The starting design was a 93-residue minibinder that lay against phosphoribosyl-ATP pyrophosphohydrolase with its third and fourth helices and the loop between them. All structures here were computer models, and the effects on binding were predicted from them, not measured.

Target sequence: MNAQDFIEAVKLVVRDGAAEGVLSMAENPPGRGVTTEAKARAQWLKSLSHHDREQVLKLVEEGVDSAIFGLLCVIDGVRAVEDCGDKGSFELHYVKHGLSTPLNPENLIFLHDLFN

Starting sequence: SVLLADLTPRQRAAFERLRELAENPEGASKEEKQAAIAEVIDAAEELVGEDEEARRILDSMRRALFYADPELFGKKMPQRLRIIGIDIDVLLQ

Folding the sequences together gives this model.
Amino acid sequence: MNAQDFIEAVKLVVRDGAAEGVLSMAENPPGRGVTTEAKARAQWLKSLSHHDREQVLKLVEEGVDSAIFGLLCVIDGVRAVEDCGDKGSFELHYVKHGLSTPLNPENLIFLHDLFN
Amino acid sequence: SVLLADLTPRQRAAFERLRELAENPEGASKEEKQAAIAEVIDAAEELVGEDEEARRILDSMRRALFYADPELFGKKMPQRLRIIGIDIDVLLQ
């Protein structure tokens, strides 16, 4: 699996459908211990017009996309998670059959560019 | 290819400023570094024209810059520019 294959898998498996899943779970919370807050949110979502529900869905989609993009920026070494001046770095590797392949090797590939 | 492009004075100044900040980062604030990188992205956009893939990567750079650590981001700018066919060492010769 190379960087481009990985990013396409992230789009398909992680990004796509995430917002629909969030709204579906919010509208119909599973289980027997549903909190008063969760019930109220489900009732509110169900009361929305079709148009307003679509706007909520779009904002959730944008949130999902932005969080993934931002995480990739951290892994690619352009977004800091440490406050100190002497920061570490991150590498992402794909490991299969004992072989390790760097997905964002230094100075060659930026995963957030492939994702965008 | 942008290897033989004549730079406007503003484009040249943007690339020269990036190189200057890479050599002497202590003389500039975070905001000054971020602004200098934004000028480089603008210059690069003008140079790549209607190359859709290059423009997509530049859009990704602008999006990333909003959240970036400007010093970390700036250090990677020469490599990111080379991905879209811009070699500032060649252009500034």

On helix 3, the binder's R56, D59 and S60 hydrogen-bonded around the target's H112, D113 and N116. Binder R63 formed a salt bridge with target D65 and joined binder A64 against target F69. In the loop, binder D69 paired backbone to backbone with target V78, while helix 4 covered target loop residues including V78, A80 and F110.

The first design was M61E/R80A. Binder M61 had no steady contact, while R80 lay against target F110, hydrogen-bonded to H112 and formed a salt bridge with D113. Predicted affinity rose, and this became the baseline. E61 took over the bond to target H112, despite the like charge of D113 nearby, and the alanine still touched F110. Binder I57 also met target I109. The salt bridge thus seemed dispensable, though neither replacement could be credited alone.

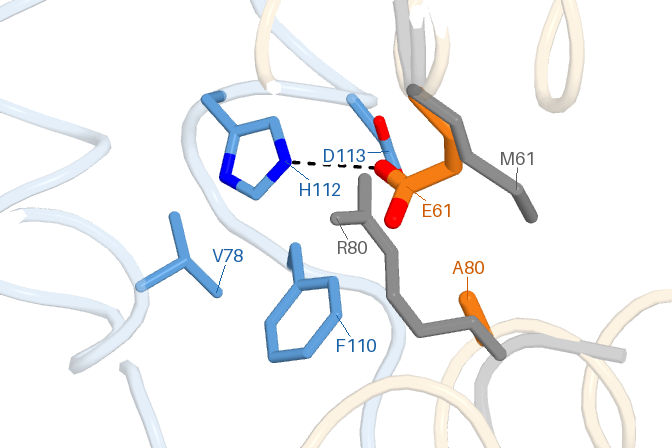
R80A and M61E near target V78, F110, H112 and D113, with old side chains gray, new ones orange and target residues blue. In every panel, a dashed line is a polar contact in that particular model; the discussion ignores those that don't recur across predictions.

Next came Y67F/F73L/G74V/I83V. Binder Y67 had touched target F69 and R79, F73 had touched target V78, and I83 target L108 and I109; G74 had no partner. The design was predicted to bind more tightly, and all four replacements were kept. F67 settled against target S66, F69 and G70 and made a backbone hydrogen bond to R79. L73 and V83 stayed on target V78 and I109, and V74 remained uninvolved. Losing the hydroxyl may have let the ring fit the target helix more closely.

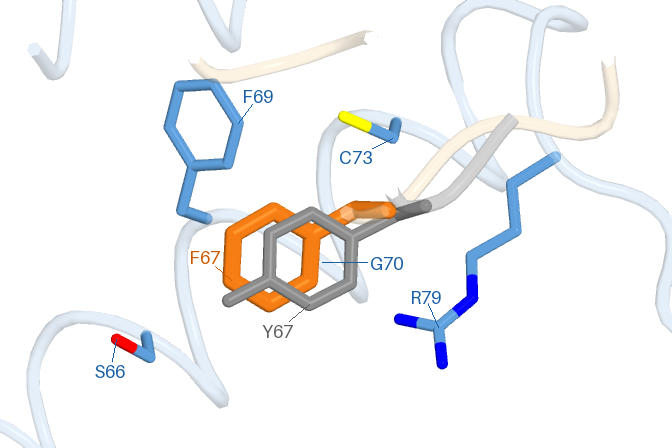
Y67F with target S66, F69, G70, C73 and R79.

E61A/D69E/L72M/R82E changed the glutamate bonded to target H112, two residues on the target's V78–A80 stretch, and an arginine that grazed target E106. It was a poorer predicted binder and was set aside. M72 added contact with target G77, but A61 could not bond to target H112, and E69 lost a hydrogen bond to the backbone of target A80. The missing polar contacts probably outweighed the extra packing.

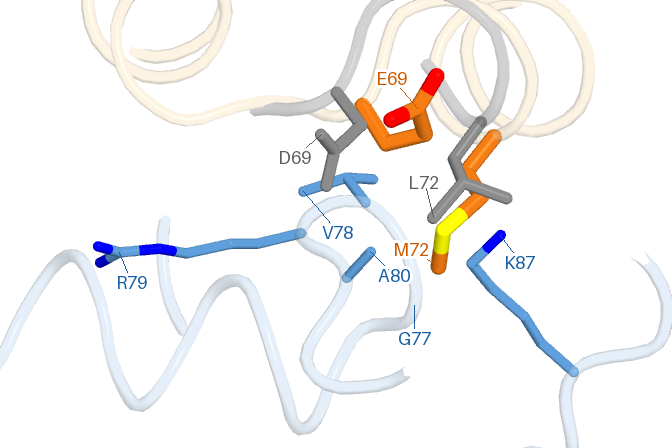
L72M and D69E with target G77, V78, R79, A80 and K87.

In D69Q/K76T, the outgoing aspartate had bonded to the backbones of target V78 and A80, and the lysine had lain across target G77, V78 and F110. Predicted affinity fell sharply. Q69 preserved both bonds, whereas T76 no longer reached target G77, and binder R63 lost a hydrogen bond to target S66. Threonine may be too short to stand in for lysine's long hydrocarbon stem, but these small shifts hardly explained so large a drop.

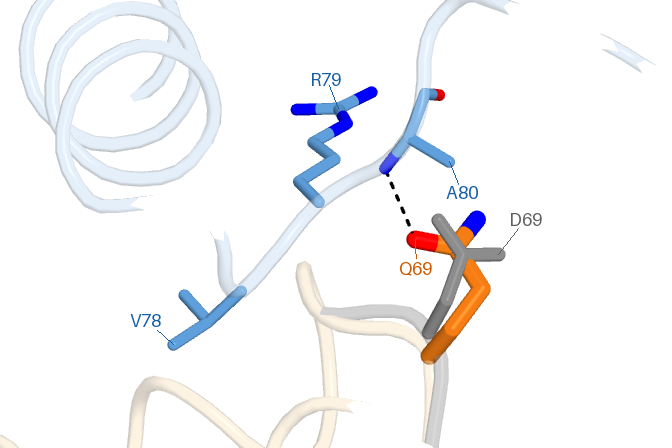
D69Q beside target V78, R79 and A80.

R63M/L73I replaced the arginine that paired with target D65, hydrogen-bonded to S66 and N116 and leaned on F69, along with a leucine on target V78. The result was a large predicted loss. M63 rested against target F69 and N116 without any of those polar bonds, and I73 still touched target V78. Methionine can mimic arginine's stem but not its charged tip, which was the likelier cause.

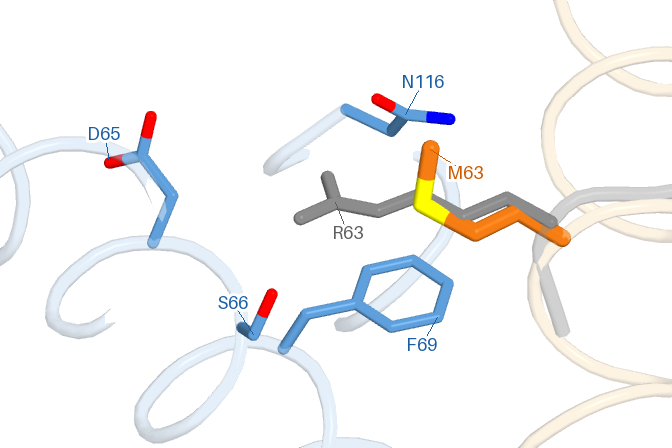
R63M among target D65, S66, F69 and N116.

F67Y/L72Y/A80E/V83I altered four packing residues: F67 on target S66, F69 and G70, L72 on target V78–A80, binder A80 on target F110, and V83 on target I109. It was predicted to bind far more weakly. Y67 kept its contacts and added a hydrogen bond to target S66, Y72 traded target R79 for K87, and I83 kept the same partner. E80 brought a negative charge close to target D113, so repulsion plausibly contributed.

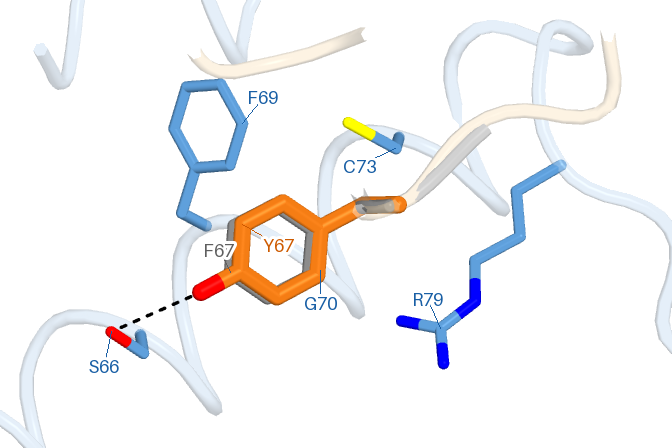
F67Y with target S66, F69, G70, C73 and R79.

D69W/L72W put tryptophans at two positions that held the target's V78–A80 stretch. Predicted affinity dropped steeply. W69 retained the backbone pairing with target V78, but W72 left that stretch for target G77 and K87, and binder F67 lost its contacts with target S66 and R79. Two such large rings probably could not sit snugly along the loop.

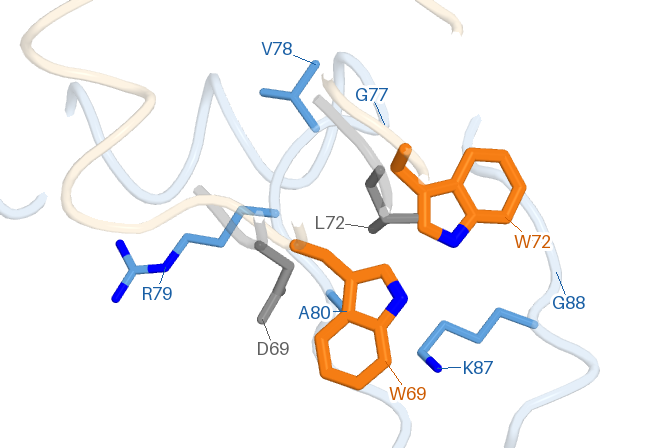
L72W and D69W with target G77–A80, K87 and G88.

In S60H/R63M/A68R/L72F, the serine had hydrogen-bonded to target H112 and D113, the arginine had paired with target D65, and A68 and L72 had both touched target V78. The set was predicted to weaken binding greatly. The binder could not be placed reliably, so no new contacts could be read. Crowding at closely packed positions and removal of the salt bridge were possible causes.

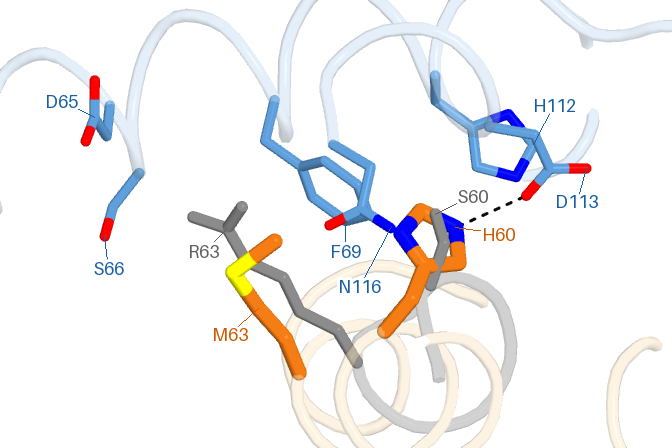
S60H and R63M with target D65, S66, F69, H112, D113 and N116.

G27R/M77F changed a binder loop residue and a helix 4 residue, neither in steady contact with the target. It brought a predicted gain and became the baseline. R27 and F77 made no lasting target contact either, so the contacts offered no explanation. An indirect effect on the binder's own packing was conceivable.

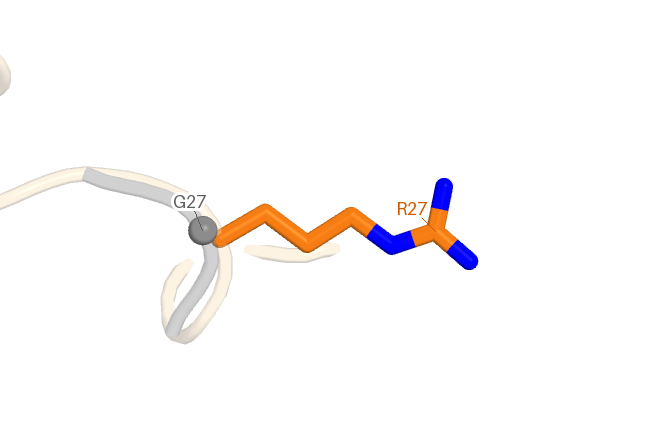
G27R, with no target residue close enough to draw.

K33L/E50D involved binder helix 2 and a loop, both at positions outside the interface. Predicted affinity stayed about level, and the baseline stood. Neither new side chain engaged the target, which probably accounted for the result.

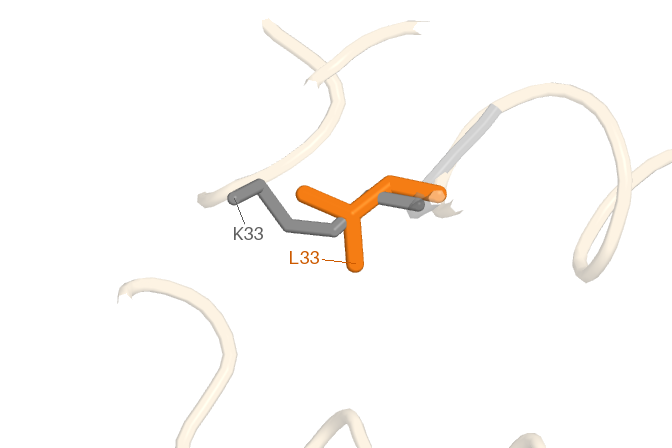
K33L, with no target residue within drawing range.

A64Q/D69Y/L72I/V83I replaced the alanine on target F69, the two residues along target V78–A80 and the valine on target I109. This was a far poorer predicted binder, with no dependable bound arrangement. Glutamine and tyrosine may have needed more room than their sites allowed, although the cause could not be traced to one replacement.

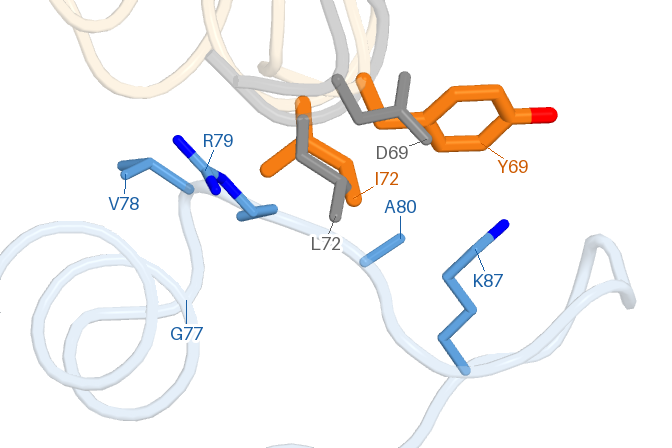
L72I and D69Y with target G77–A80 and K87.

With L4Y/V40A, the changes fell near the binder's N terminus and in helix 2, on residues without a target partner. Predicted binding was essentially unchanged. Y4 and A40 also stayed out of the interface, where their altered sizes apparently mattered little.

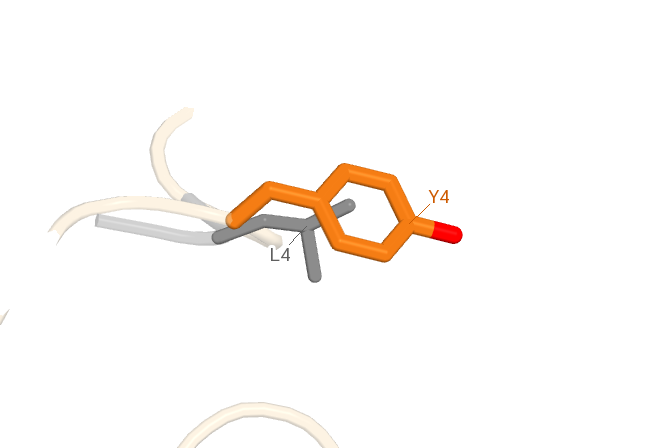
L4Y, with no target residue near enough to show.

R55A/F66Y lay on binder helix 3, though neither original residue touched the target consistently. The design was predicted to bind about as tightly as the baseline. A55 and Y66 gained no contacts, suggesting that even this interface helix had positions free to vary.

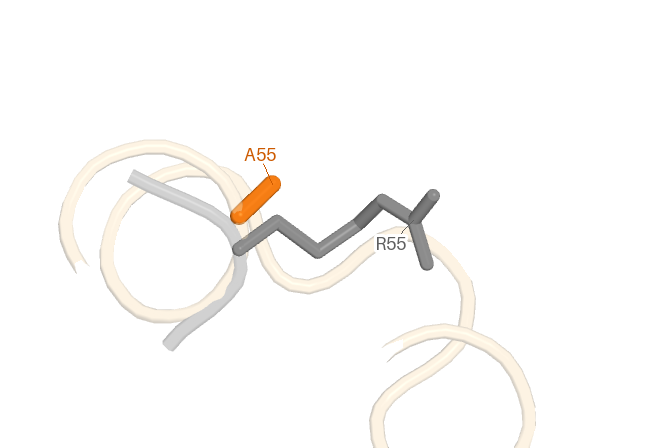
R55A, with no target residue close enough to appear.

E50D/R55A combined two of the earlier replacements, again at binder positions lacking target contacts. There was no appreciable predicted gain or loss. Both stayed uninvolved, and the charge of R55 once more seemed unnecessary.

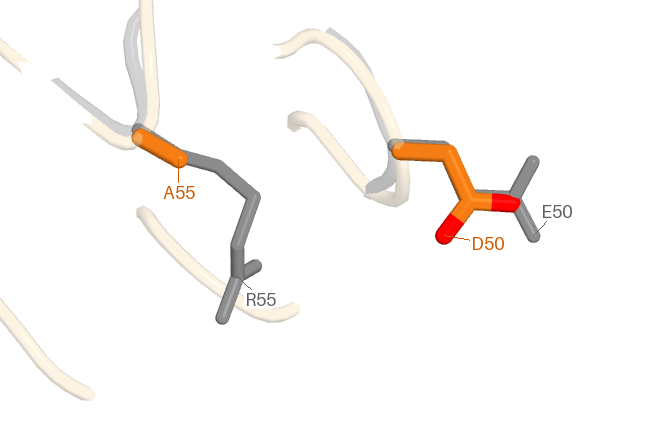
E50D and R55A, with no target residue in drawing range.

S60D/E61T/D69Y/L72W changed the serine bonded to target D113, the glutamate bonded to target H112 and the pair on target V78–A80. Predicted affinity fell a long way, and the modelling gave no trustworthy placement. D60 might have repelled target D113, T61 might have fallen short of target H112, and the aromatic pair might have crowded the target loop.

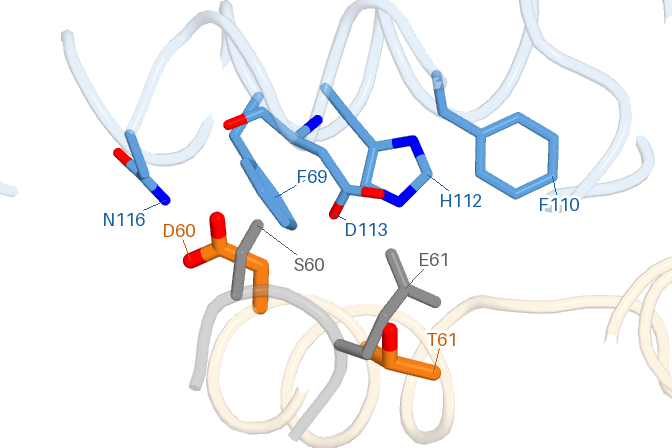
S60D and E61T with target F69, F110, H112, D113 and N116.

Another pairing, E50D/F66Y, replaced two binder residues that had no regular contact with the target. Predicted affinity held steady. The shorter acid and the added hydroxyl found no target partner, consistent with their earlier appearances, and neither was carried forward.

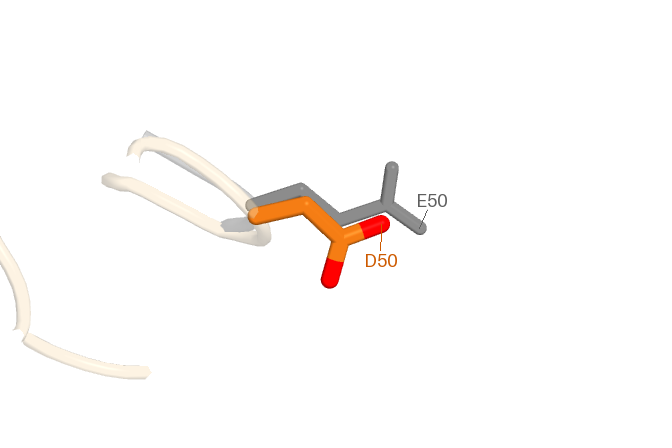
E50D, with no target residue near enough to draw.

In R56Q/L72I, the arginine had hydrogen-bonded to the backbones of target D113 and N116, and the leucine had covered target V78, R79 and A80. The pair was predicted to weaken binding. Q56 only brushed target N116, and I72 lost target R79. Glutamine probably lacked the reach for those backbone bonds, while isoleucine's earlier branch may have fitted the loop less well.

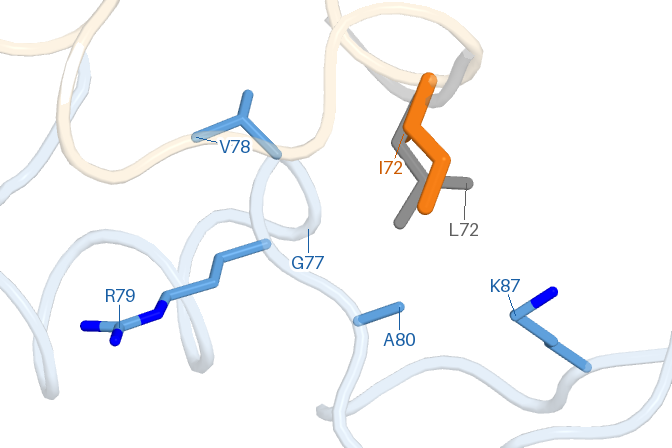
L72I beside target G77–A80 and K87.

E61M/V83I restored two starting residues, replacing the glutamate bonded to target H112 and the valine on target I109. A large predicted loss followed. M61 merely grazed target D113 and made no bond to H112. I83 still touched target I109, but binder Q79 lost its hydrogen bonds to the backbones of target P105 and L108. The missing H112 bond probably mattered, and the larger isoleucine may also have nudged helix 4.

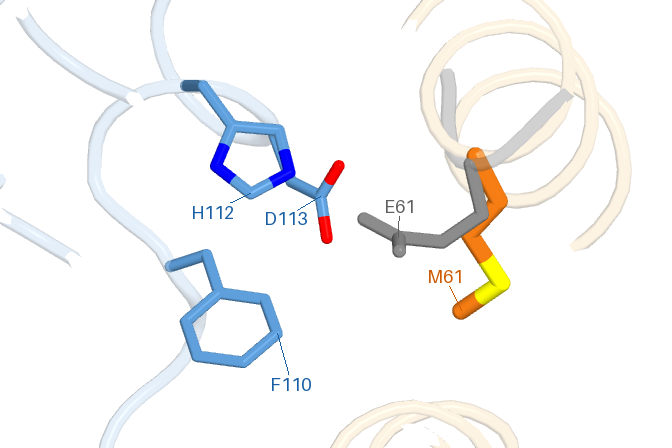
E61M with target F110, H112 and D113.

The best design overall was the baseline reached with G27R/M77F. It carried G27R/M61E/Y67F/F73L/G74V/M77F/R80A/I83V, had a confidently modelled interface, and was predicted to bind far more tightly than the start.

Final sequence: SVLLADLTPRQRAAFERLRELAENPERASKEEKQAAIAEVIDAAEELVGEDEEARRILDSERRALFFADPELLVKKFPQALRVIGIDIDVLLQ

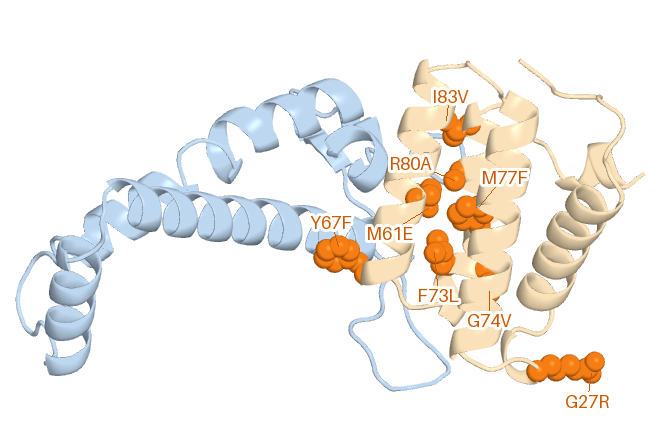
The whole final complex, with the target pale blue, the binder pale orange and side chains that differ from the start as orange spheres.

On binder helix 3, the predictions favored polar side chains of suitable reach: R56 for the backbones of target D113 and N116, a small S60 for target D113, E61 for target H112, and R63 for target D65. Beside them, a small A64 and an aromatic F67 covered target F69. The target's V78–A80 stretch was best matched by binder A68, D69 with its backbone pairing, and leucines at 72 and 73. Further along the binder, a long K76 and a small A80 lay on target F110, Q79 bonded to the target backbone at P105, E106 and L108, and I57 and V83 met target I109.

The predictions disfavored designs that stripped the polar tips from binder positions 56, 61 or 63, added bulk at 69 and 72, or put further acids near target D113 at binder positions 60 or 80. Every design that replaced L72 or returned to I83 was a poorer predicted binder, whereas binder positions 4, 33, 40, 50, 55 and 66 tolerated the changes tried. Because replacements always came in groups, each single-position preference remained an inference.